Mutating a three-helix minibinder against a PhnB-like bacterial protein

The target is a PhnB-like domain-containing protein from bacteria.

Target sequence: MPDTQKLAVCLWFDNNAEEAVAFYASVFPDLKTLGTLNYPADETGAKRVLTIEFELFGNSMIALNGGPHFHFNEAVSLVVNCDNQSEIDTYWDKLVEGGSAQQCGWLKDRYGLSWQIVPRALPKLLNGSDPGKSARVMAAMMSMIKLDLNALQAA

Starting design, a 67-residue minibinder: QERERRERAFERLAEPLYRELERRAERAGDPKVYEAIRKVEEMLEKMGEKDPEQGIIAAATVLRFLQ

Backbone model:
Amino acid sequence: MPDTQKLAVCLWFDNNAEEAVAFYASVFPDLKTLGTLNYPADETGAKRVLTIEFELFGNSMIALNGGPHFHFNEAVSLVVNCDNQSEIDTYWDKLVEGGSAQQCGWLKDRYGLSWQIVPRALPKLLNGSDPGKSARVMAAMMSMIKLDLNALQAA
Amino acid sequence: QERERRERAFERLAEPLYRELERRAERAGDPKVYEAIRKVEEMLEKMGEKDPEQGIIAAATVLRFLQ
């Protein structure tokens, strides 16, 4: 059975990793929670979560309640290669709620984490054998916030 | 100062993209392809002028696929 992959992505949250993982689970039915680790109990005996290990599309992930030191930015982004417009709509619409829409399928979610929600067909569409078509697809994509696969195919 | 730094970052990404687009137009030798590529360049310039950060994102996204 698969265990933690050799490489894992650790996501730094202030104190809301539990909420964040629940949110991601509501967006991605594939998400599997693998386990949690708690901080040592405080003087009152209260427990709080340090990390949540989860798997997303076969990738090992860790959500860490590390405090308010670090913040996400565009230097790291998670790319979701979608099979169809229904997936694009579902993932993009849910992820962007409470966050901010950007350009070309990019968004920042409510925790500031950057995502790219793109159709799997995008490389072929942008770099196909017809250079005129490729240029028109580029122009169409650059005019979009959430990507529209039908519009990209018809450009 | 911050806007100027972002504008320079945009230009550094846009320059190799414009160069590759110009090469593709020259290789095609077709006025229709040239016109389509010019429109892409104009759109990217306008995006960079309006919001350099959005221009940076757009340029990087397009560049990722141009090989």
């Amino acid at each position: 059975m698969p265990d933690t992959q050799k490489l894992a992505v650790c996501l730094w949250f202030d104190n809301n990793a539990e909420e964040a993982v629940a949110f991601y689970a509501s967006v991605f039915p594939d998400l599997k929670t693998l386990g949690t680790l708690n901080y040592p109990a405080d003087e009152t005996g209260a427990k709080r979560v340090l990390t949540i290990e989860f798997e997303l599309f076969g990738n090992s992930m860790i959500a860490l309640n590390g405090g308010p030191h670090f913040h996400f930015n565009e230097a790291v982004s998670l790319v979701v290669n979608c099979d169809n417009q229904s997936e694009i709509d579902t993932y993009w619409d849910k992820l962007v709620e409470g966050g901010s829409a950007q350009q070309c399928g990019w968004l920042k979610d409510r925790y500031g984490l950057s995502w790219q929600i793109v159709p799997r067909a995008l490389p072929k569409l942008l770099n196909g054998s017809d250079p005129g078509k490729s240029a028109r697809v580029m122009a169409a994509m650059m005019s979009m916030i959430k990507l529209d696969l039908n519009a990209l195919q018809a450009a | 100062q911050e806007r100027e730094r972002r504008e320079r970052a945009f230009e550094r990404l846009a320059e190799p993209l414009y160069r590759e687009l110009e090469r593709r137009a020259e290789r095609a030798g077709d006025p229709k392809v040239y016109e389509a590529i010019r429109k892409v360049e104009e759109m990217l310039e306008k995006m960079g002028e309006k919001d350099p950060e959005q221009g940076i994102i757009a340029a990087a996204t397009v560049l990722r696929f141009l090989q």

Nothing here is measured: the structures are computed, and each change in binding reflects how favourably a structure prediction model rates that variant's interface.

The first candidate carries p.Leu66Thr + p.Gln67Arg, and the pair is predicted to be strongly damaging. Both residues sit in the loop at the binder's C-terminal end, where Leu66 lies at the edge of the target's Met138 and Gln67 at the edge of its Asn127. With the mutations, the model no longer places the binder with confidence, so there are no new contacts to read. One plausible reason is that threonine is smaller and more polar than leucine, and so a poorer neighbour for a methionine. The starting design remains the working design.

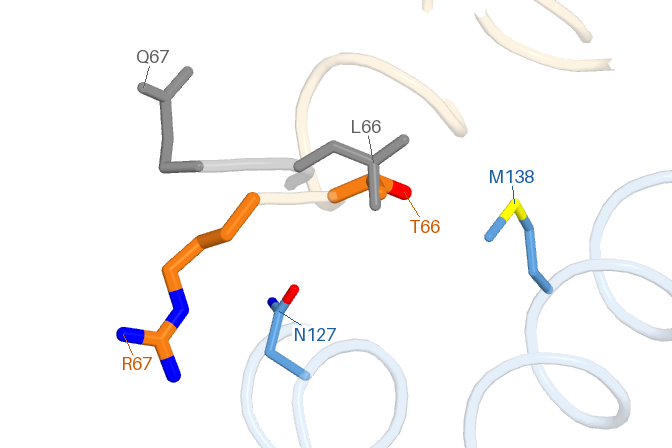
Close-up of p.Leu66Thr + p.Gln67Arg near target residues Asn127 and Met138, with the old side chains in gray, the new ones in orange and the target's residues in blue. Here and below, any dashes link polar atoms that lie close in one sampled model; some don't hold up in repeat predictions, and the text doesn't count them.

The second candidate combines p.Lys32Glu + p.Ala36Gln + p.Met47Ile, all on the binder's helix 2, and is predicted to destabilize the complex. Residue 32 has no steady partner on the target before or after. Gln36 gains packing on the target's Gly132 and Arg136, while Ile47 keeps Met142 but gives up the Gln103 that Met47 also touched. That lost contact may contribute, but the contacts do not settle which mutation matters. The working design is unchanged.

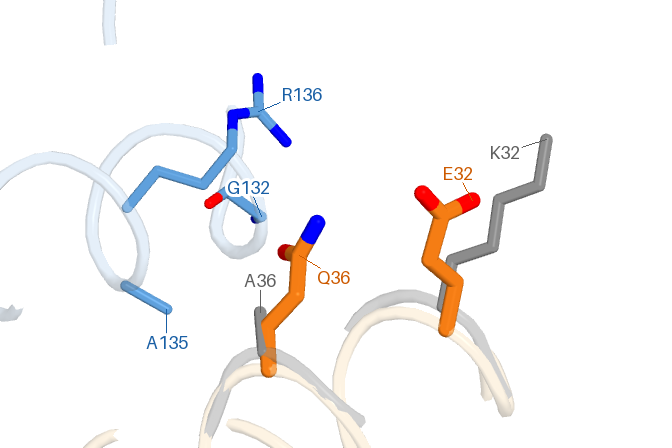
Close-up of p.Lys32Glu + p.Ala36Gln near target residues Gly132, Ala135 and Arg136.

Next comes p.Val40Thr + p.Gln67Arg, which is predicted to be damaging. Val40, in the middle of helix 2, packs on the target's Ala135, Met138, Ala139 and Met142; Thr40 holds only Ala139. Arg67 does better locally, packing on Asn127 and hydrogen-bonding to it through its own backbone. The likeliest cost is the nonpolar contact lost around residue 40. The working design stays as it was.

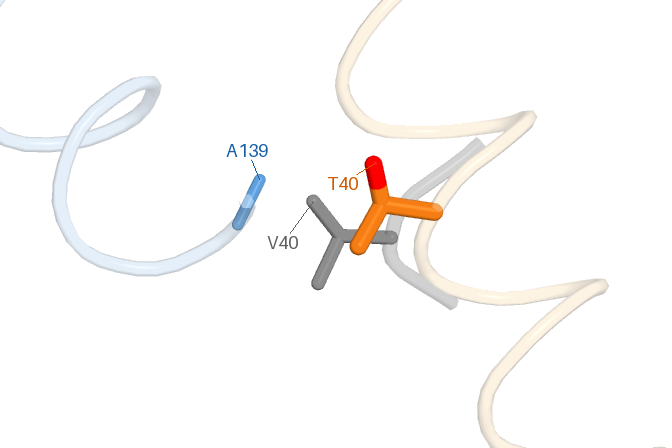
Close-up of p.Val40Thr near target residue Ala139, with the old binder laid onto the new pose.

In p.Arg24Phe + p.Lys32Glu + p.Glu53Lys, three charged positions change at once, and the result is predicted to destabilize the complex. On helix 1, Arg24 hydrogen-bonds to the target's Asn127; Phe24 instead packs on Pro131, Ser134 and Met138. Glu32 forms a salt bridge with Arg136. At the start of helix 3, Glu53 sits near the like-charged Glu74, whereas Lys53 pairs with Glu74 but comes close to the target's Lys108. Elsewhere, Leu21 loses Met138 and Val40 loses Ala135. The new charge pairs evidently do not make up for the rest, though the contacts do not single out a culprit. The working design is kept.

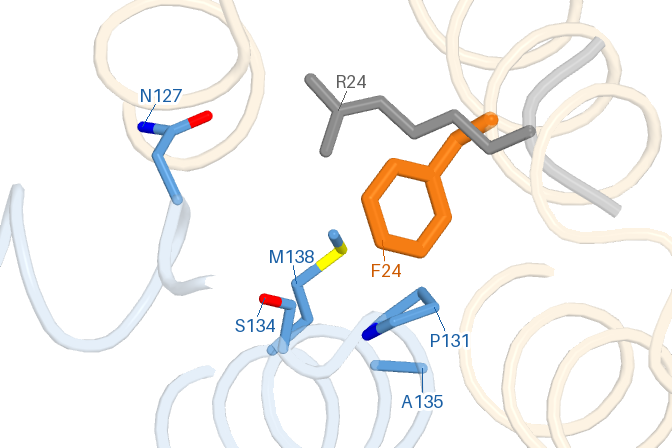
Close-up of p.Arg24Phe near target residues Asn127, Pro131, Ser134, Ala135 and Met138.

The candidate p.Arg24Gln + p.Leu66Ser is predicted to be strongly damaging. Before the change, Arg24 hydrogen-bonds to Asn127 and Leu66 lies beside Met138; afterwards the model gives no trustworthy placement. Serine offers little nonpolar surface to a methionine, which may be part of the reason, but the effect of residue 24 cannot be separated from it. The working design does not change.

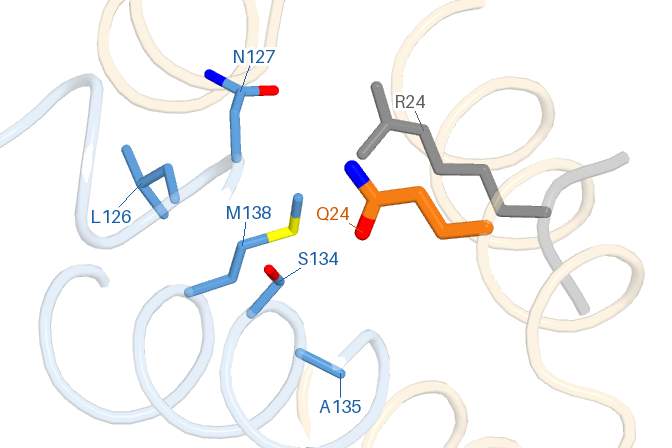
Close-up of p.Arg24Gln near target residues Leu126, Asn127, Ser134, Ala135 and Met138.

With p.Met43Ile + p.Arg64Val, the complex is again predicted to be destabilized. Ile43, on helix 2, keeps the target's Ala139 and Met142 but loses Ser143. On helix 3, Arg64 lies at the margin of Val79 and Gln116, and Val64 has no steady contact. Valine cannot offer the polar group that arginine can bring to Gln116, which may matter here. The working design is still the starting one.

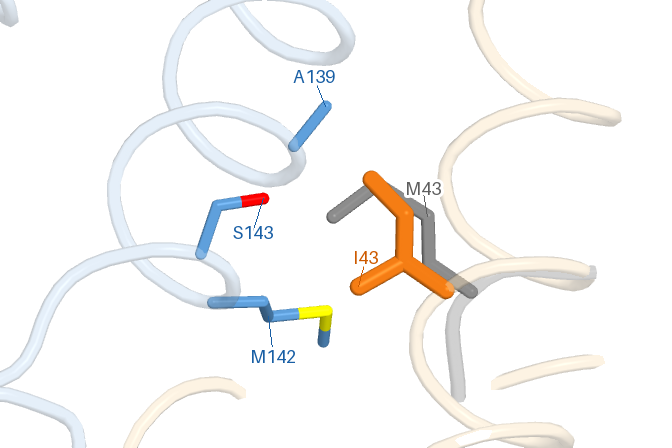
Close-up of p.Met43Ile near target residues Ala139, Met142 and Ser143.

The candidate p.Val40Thr + p.Val62Met is predicted to be advantageous. This time Thr40 keeps Met138 and Met142, and its side chain hydrogen-bonds to the backbone of Ala139. Met62, on helix 3, holds Met138 and Met142 as valine did and adds Leu126 and Met141. Arg24 also gains a hydrogen bond to the backbone of Leu126, although Met47 loses Met142 and Ile57 loses Gln102. Methionine's longer nonpolar side chain probably suits this greasy patch, but the two mutations are not tested apart. Thr40 and Met62 enter the working design.

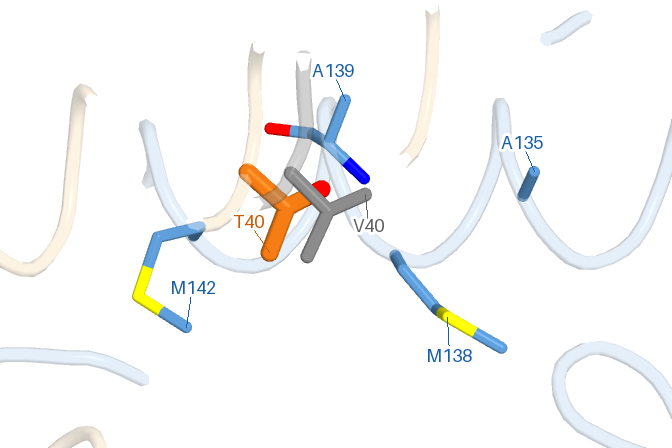
Close-up of p.Val40Thr near target residues Ala135, Met138, Ala139 and Met142.

On that background, p.Lys32Glu + p.Met43Ile is predicted to stabilize the complex. Glu32 forms a salt bridge with the target's Arg136, where lysine had no steady partner. Ile43 keeps Met142 and Ser143 but drops Ala139, which Lys39 now covers. The opposite charges at Glu32 and Arg136 offer a reasonable explanation. The working design now carries Glu32 and Ile43 as well.

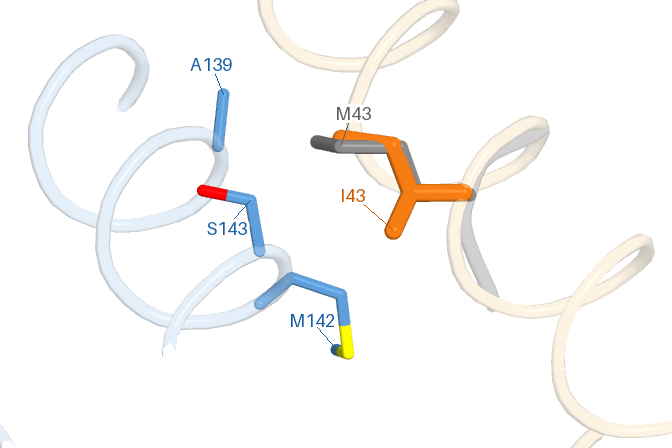
Close-up of p.Met43Ile near target residues Ala139, Met142 and Ser143, on the background with Thr40 and Met62.

The triple candidate p.Ile43Ser + p.Phe65Met + p.Leu66Gln is predicted to be strongly damaging. Ser43 keeps Met142 but loses Ser143. Phe65, near the end of helix 3, packs on Val118, Leu122, Pro123, Leu126 and Met141; Met65 retains only Leu122, Leu126 and Met141, along with the backbone hydrogen bond to Asn127. Gln66 merely grazes Met138, on which Leu66 packs. Less nonpolar contact at all three positions is the probable reason. The working design is retained.

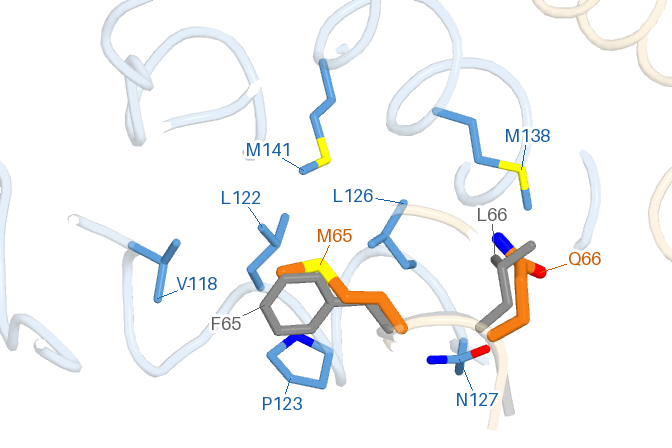
Close-up of p.Phe65Met + p.Leu66Gln near target residues Val118, Leu122, Pro123, Leu126, Asn127, Met138 and Met141.

For p.Ile57Leu + p.Leu66Ile, the prediction is that both are tolerated together, with binding about level. Leu57, on helix 3, keeps the target's Trp106 and adds Glu74 and Gln102. Ile66 trades Met138 for Leu126. Leucine and isoleucine are equally nonpolar and of the same size, which fits the small effect. Neither mutation is carried forward.

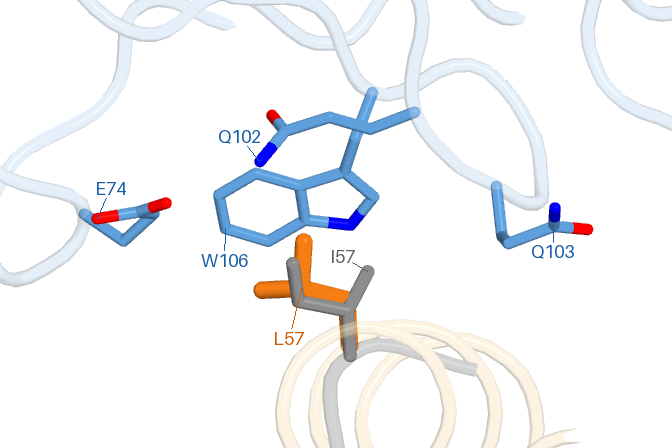
Close-up of p.Ile57Leu near target residues Glu74, Gln102, Gln103 and Trp106.

The candidate p.Ile37Ala + p.Ala58Ile is expected to be strongly damaging. Ala37 gives up a marginal contact with Ala135, while Ile58, on helix 3, packs more fully on Gln103, Cys104 and Met142. Yet Ala36 loses Arg136, Lys39 loses Ala139 and Thr40 loses Met138, all on helix 2. Perhaps the bulkier residue 58 disturbs the fit of its neighbours. The working design is unaltered.

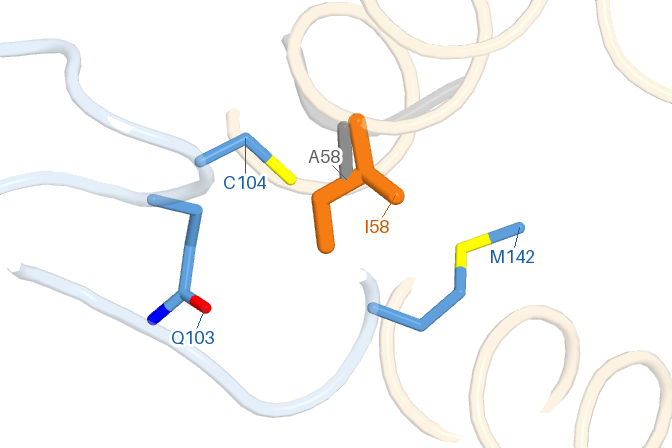
Close-up of p.Ala58Ile near target residues Gln103, Cys104 and Met142.

Three mutations make up p.Ile43Leu + p.Gln54His + p.Thr61Trp, and together they are predicted to be strongly damaging. In the working design, Gln54 packs on Gln102 and Gln103 and its side chain hydrogen-bonds to the backbone of Gln103; Thr61 packs on Cys104 and hydrogen-bonds to Trp106. The mutated binder has no reliable placement. Tryptophan is far larger than threonine and may simply not fit. The working design stands.

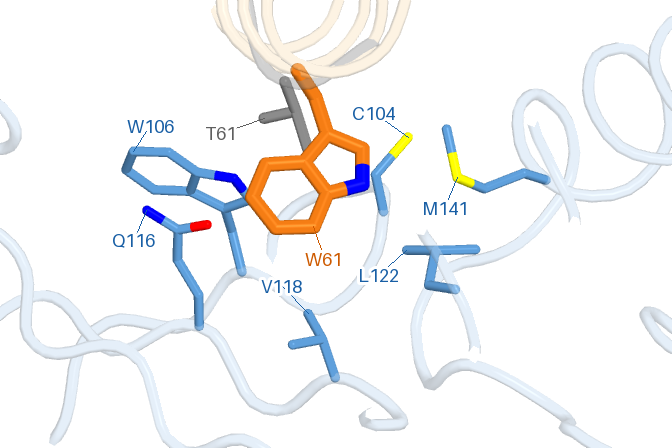
Close-up of p.Thr61Trp near target residues Cys104, Trp106, Gln116, Val118, Leu122 and Met141.

The pair p.Lys39Glu + p.Met47Ile is predicted to be tolerated. Glu39 still packs on Ala139 and Ile47 still packs on Gln103, so the contacts, like the predicted binding, hardly move. The working design keeps Lys39 and Met47.

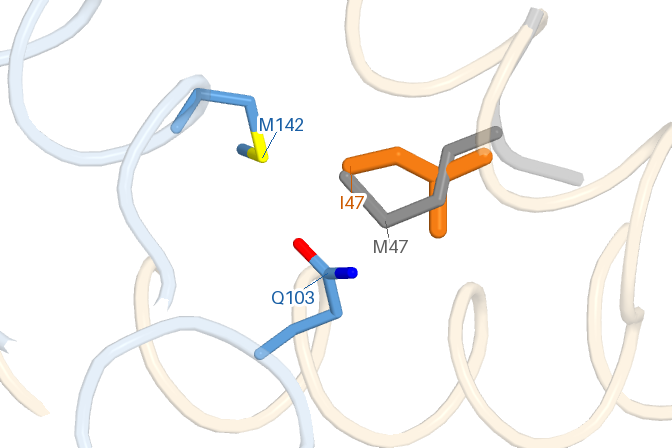
Close-up of p.Met47Ile near target residues Gln103 and Met142.

The candidate p.Ala28Leu + p.Leu44Ile is predicted to destabilize the complex strongly. Leu28 still packs on Pro131 and Ile44 on Met142, but Arg24 loses its hydrogen bond to Asn127 and its packing on Met138, and Thr40 loses Met142. Added bulk at residue 28, on the same helix as Arg24, may be what upsets these contacts. The working design is not replaced.

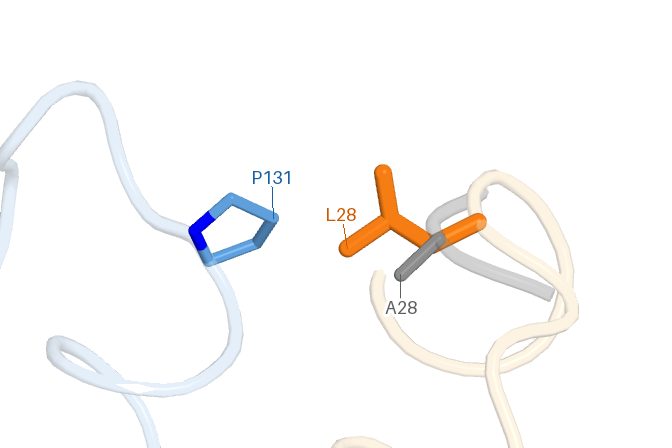
Close-up of p.Ala28Leu near target residue Pro131.

With p.Thr40Met + p.Gln67Asn, the prediction is strongly damaging. Met40 packs on Met138, Ala139 and Met142, but the hydrogen bond to the backbone of Ala139 is gone. Asn67 keeps all that Gln67 had at Asn127. Methionine's side chain cannot replace threonine's hydroxyl in that hydrogen bond, a likely part of the loss. The working design keeps Thr40 and Gln67.

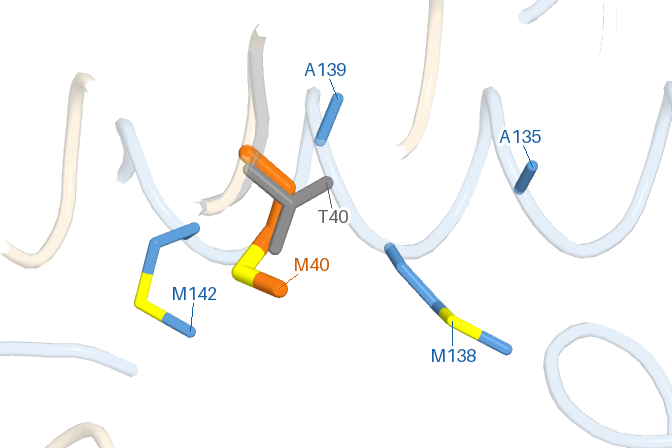
Close-up of p.Thr40Met near target residues Ala135, Met138, Ala139 and Met142.

The candidate p.Arg6Gln + p.Ala36Gln + p.Glu53Lys is predicted to be advantageous. Residue 6, on helix 1, has no steady target contact either way, and Gln36 packs on Ala135 and Arg136 as alanine did. Lys53 forms a salt bridge with Glu74, where Glu53 faced a like charge. Turning repulsion into attraction is the clearest explanation, though the three are not separated. All three join the working design.

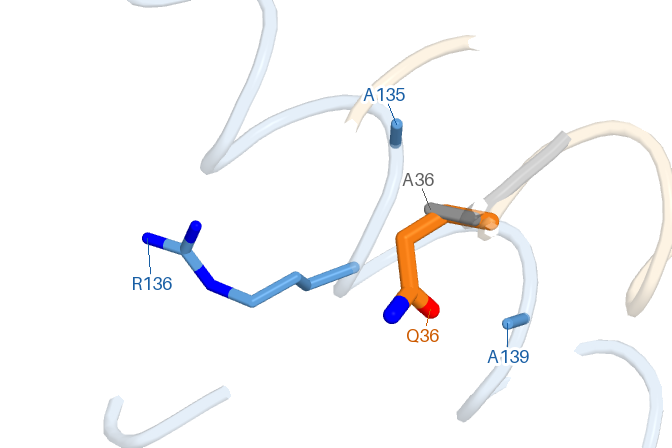
Close-up of p.Ala36Gln near target residues Ala135, Arg136 and Ala139.

Against this design, p.Arg24Phe + p.Met47Ile + p.Gln67Arg is predicted to be tolerated. Phe24 loses the hydrogen bonds to Asn127 and the backbone of Leu126 but packs on Pro131, Ser134 and Met138. Ile47 keeps Gln103, and Arg67 adds packing on Pro123 and Asn127. New nonpolar contact may offset the lost polar contact. The working design is unchanged.

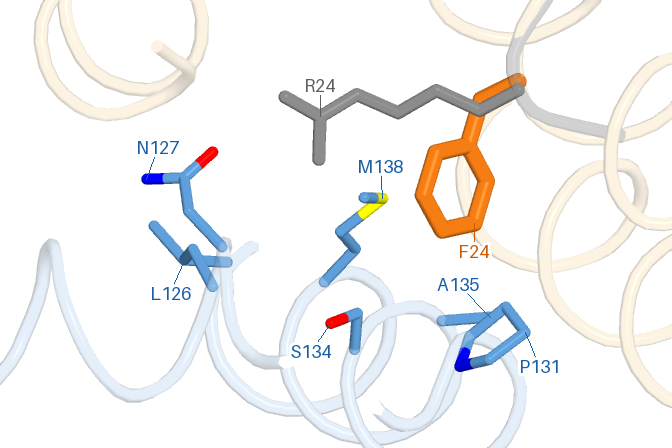
Close-up of p.Arg24Phe near target residues Leu126, Asn127, Pro131, Ser134, Ala135 and Met138, on the later background.

The candidate p.Lys50Arg + p.Ala60Gly + p.Gln67Arg is likewise predicted to be tolerated. Residues 50 and 60 touch nothing steadily on the target before or after. Arg67 loses the backbone hydrogen bond to Asn127, while Ile57 gains Gln102. That bond therefore seems dispensable in this setting. The mutations are not adopted.

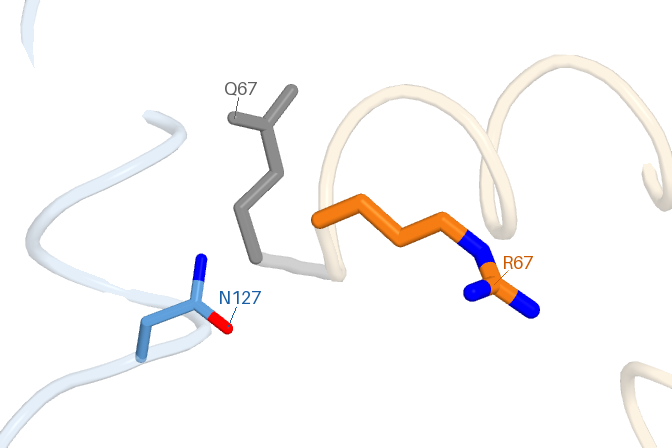
Close-up of p.Gln67Arg near target residue Asn127.

The best design overall is therefore the one carrying Gln6, Glu32, Gln36, Thr40, Ile43, Lys53 and Met62, and its binding is predicted to be far better than that of the start.

Final design: QERERQERAFERLAEPLYRELERRAERAGDPEVYEQIRKTEEILEKMGEKDPKQGIIAAATMLRFLQ

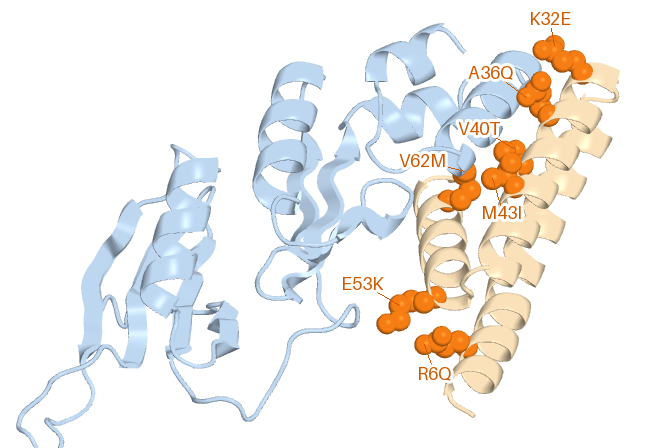
The whole final complex, with the target in pale blue, the binder in pale orange and the side chains that differ from the start as orange spheres.

What does this target want from a binder? The predictions favor a nonpolar core facing Leu122, Leu126, Met138, Met141 and Met142, supplied by Leu21, Ile43, Leu44, Met62, Phe65 and Leu66. At residue 66, leucine and isoleucine are both acceptable, while every candidate with threonine, serine or glutamine there fares much worse, always alongside other mutations. Residue 40 is best as a threonine that also reaches the backbone of Ala139, although the same threonine appears in one losing candidate.

Around this core, the predictions favor charges opposite to the target's: Glu32 for Arg136 and Lys53 for Glu74. Each also occurs in a losing mixture, so neither is sufficient alone. Gln54 and Thr61 supply polar contacts near Gln103 and Trp106. Arg24 makes useful hydrogen bonds, but phenylalanine is tolerated there in one of two settings. Residues 39, 47 and 57 accept the modest changes seen above, at least in some backgrounds.

It is wise to avoid polar replacements at residue 66, like charges facing Glu74, and, more tentatively, extra bulk at residues 28, 58 and 61, since those mutations were never tested alone.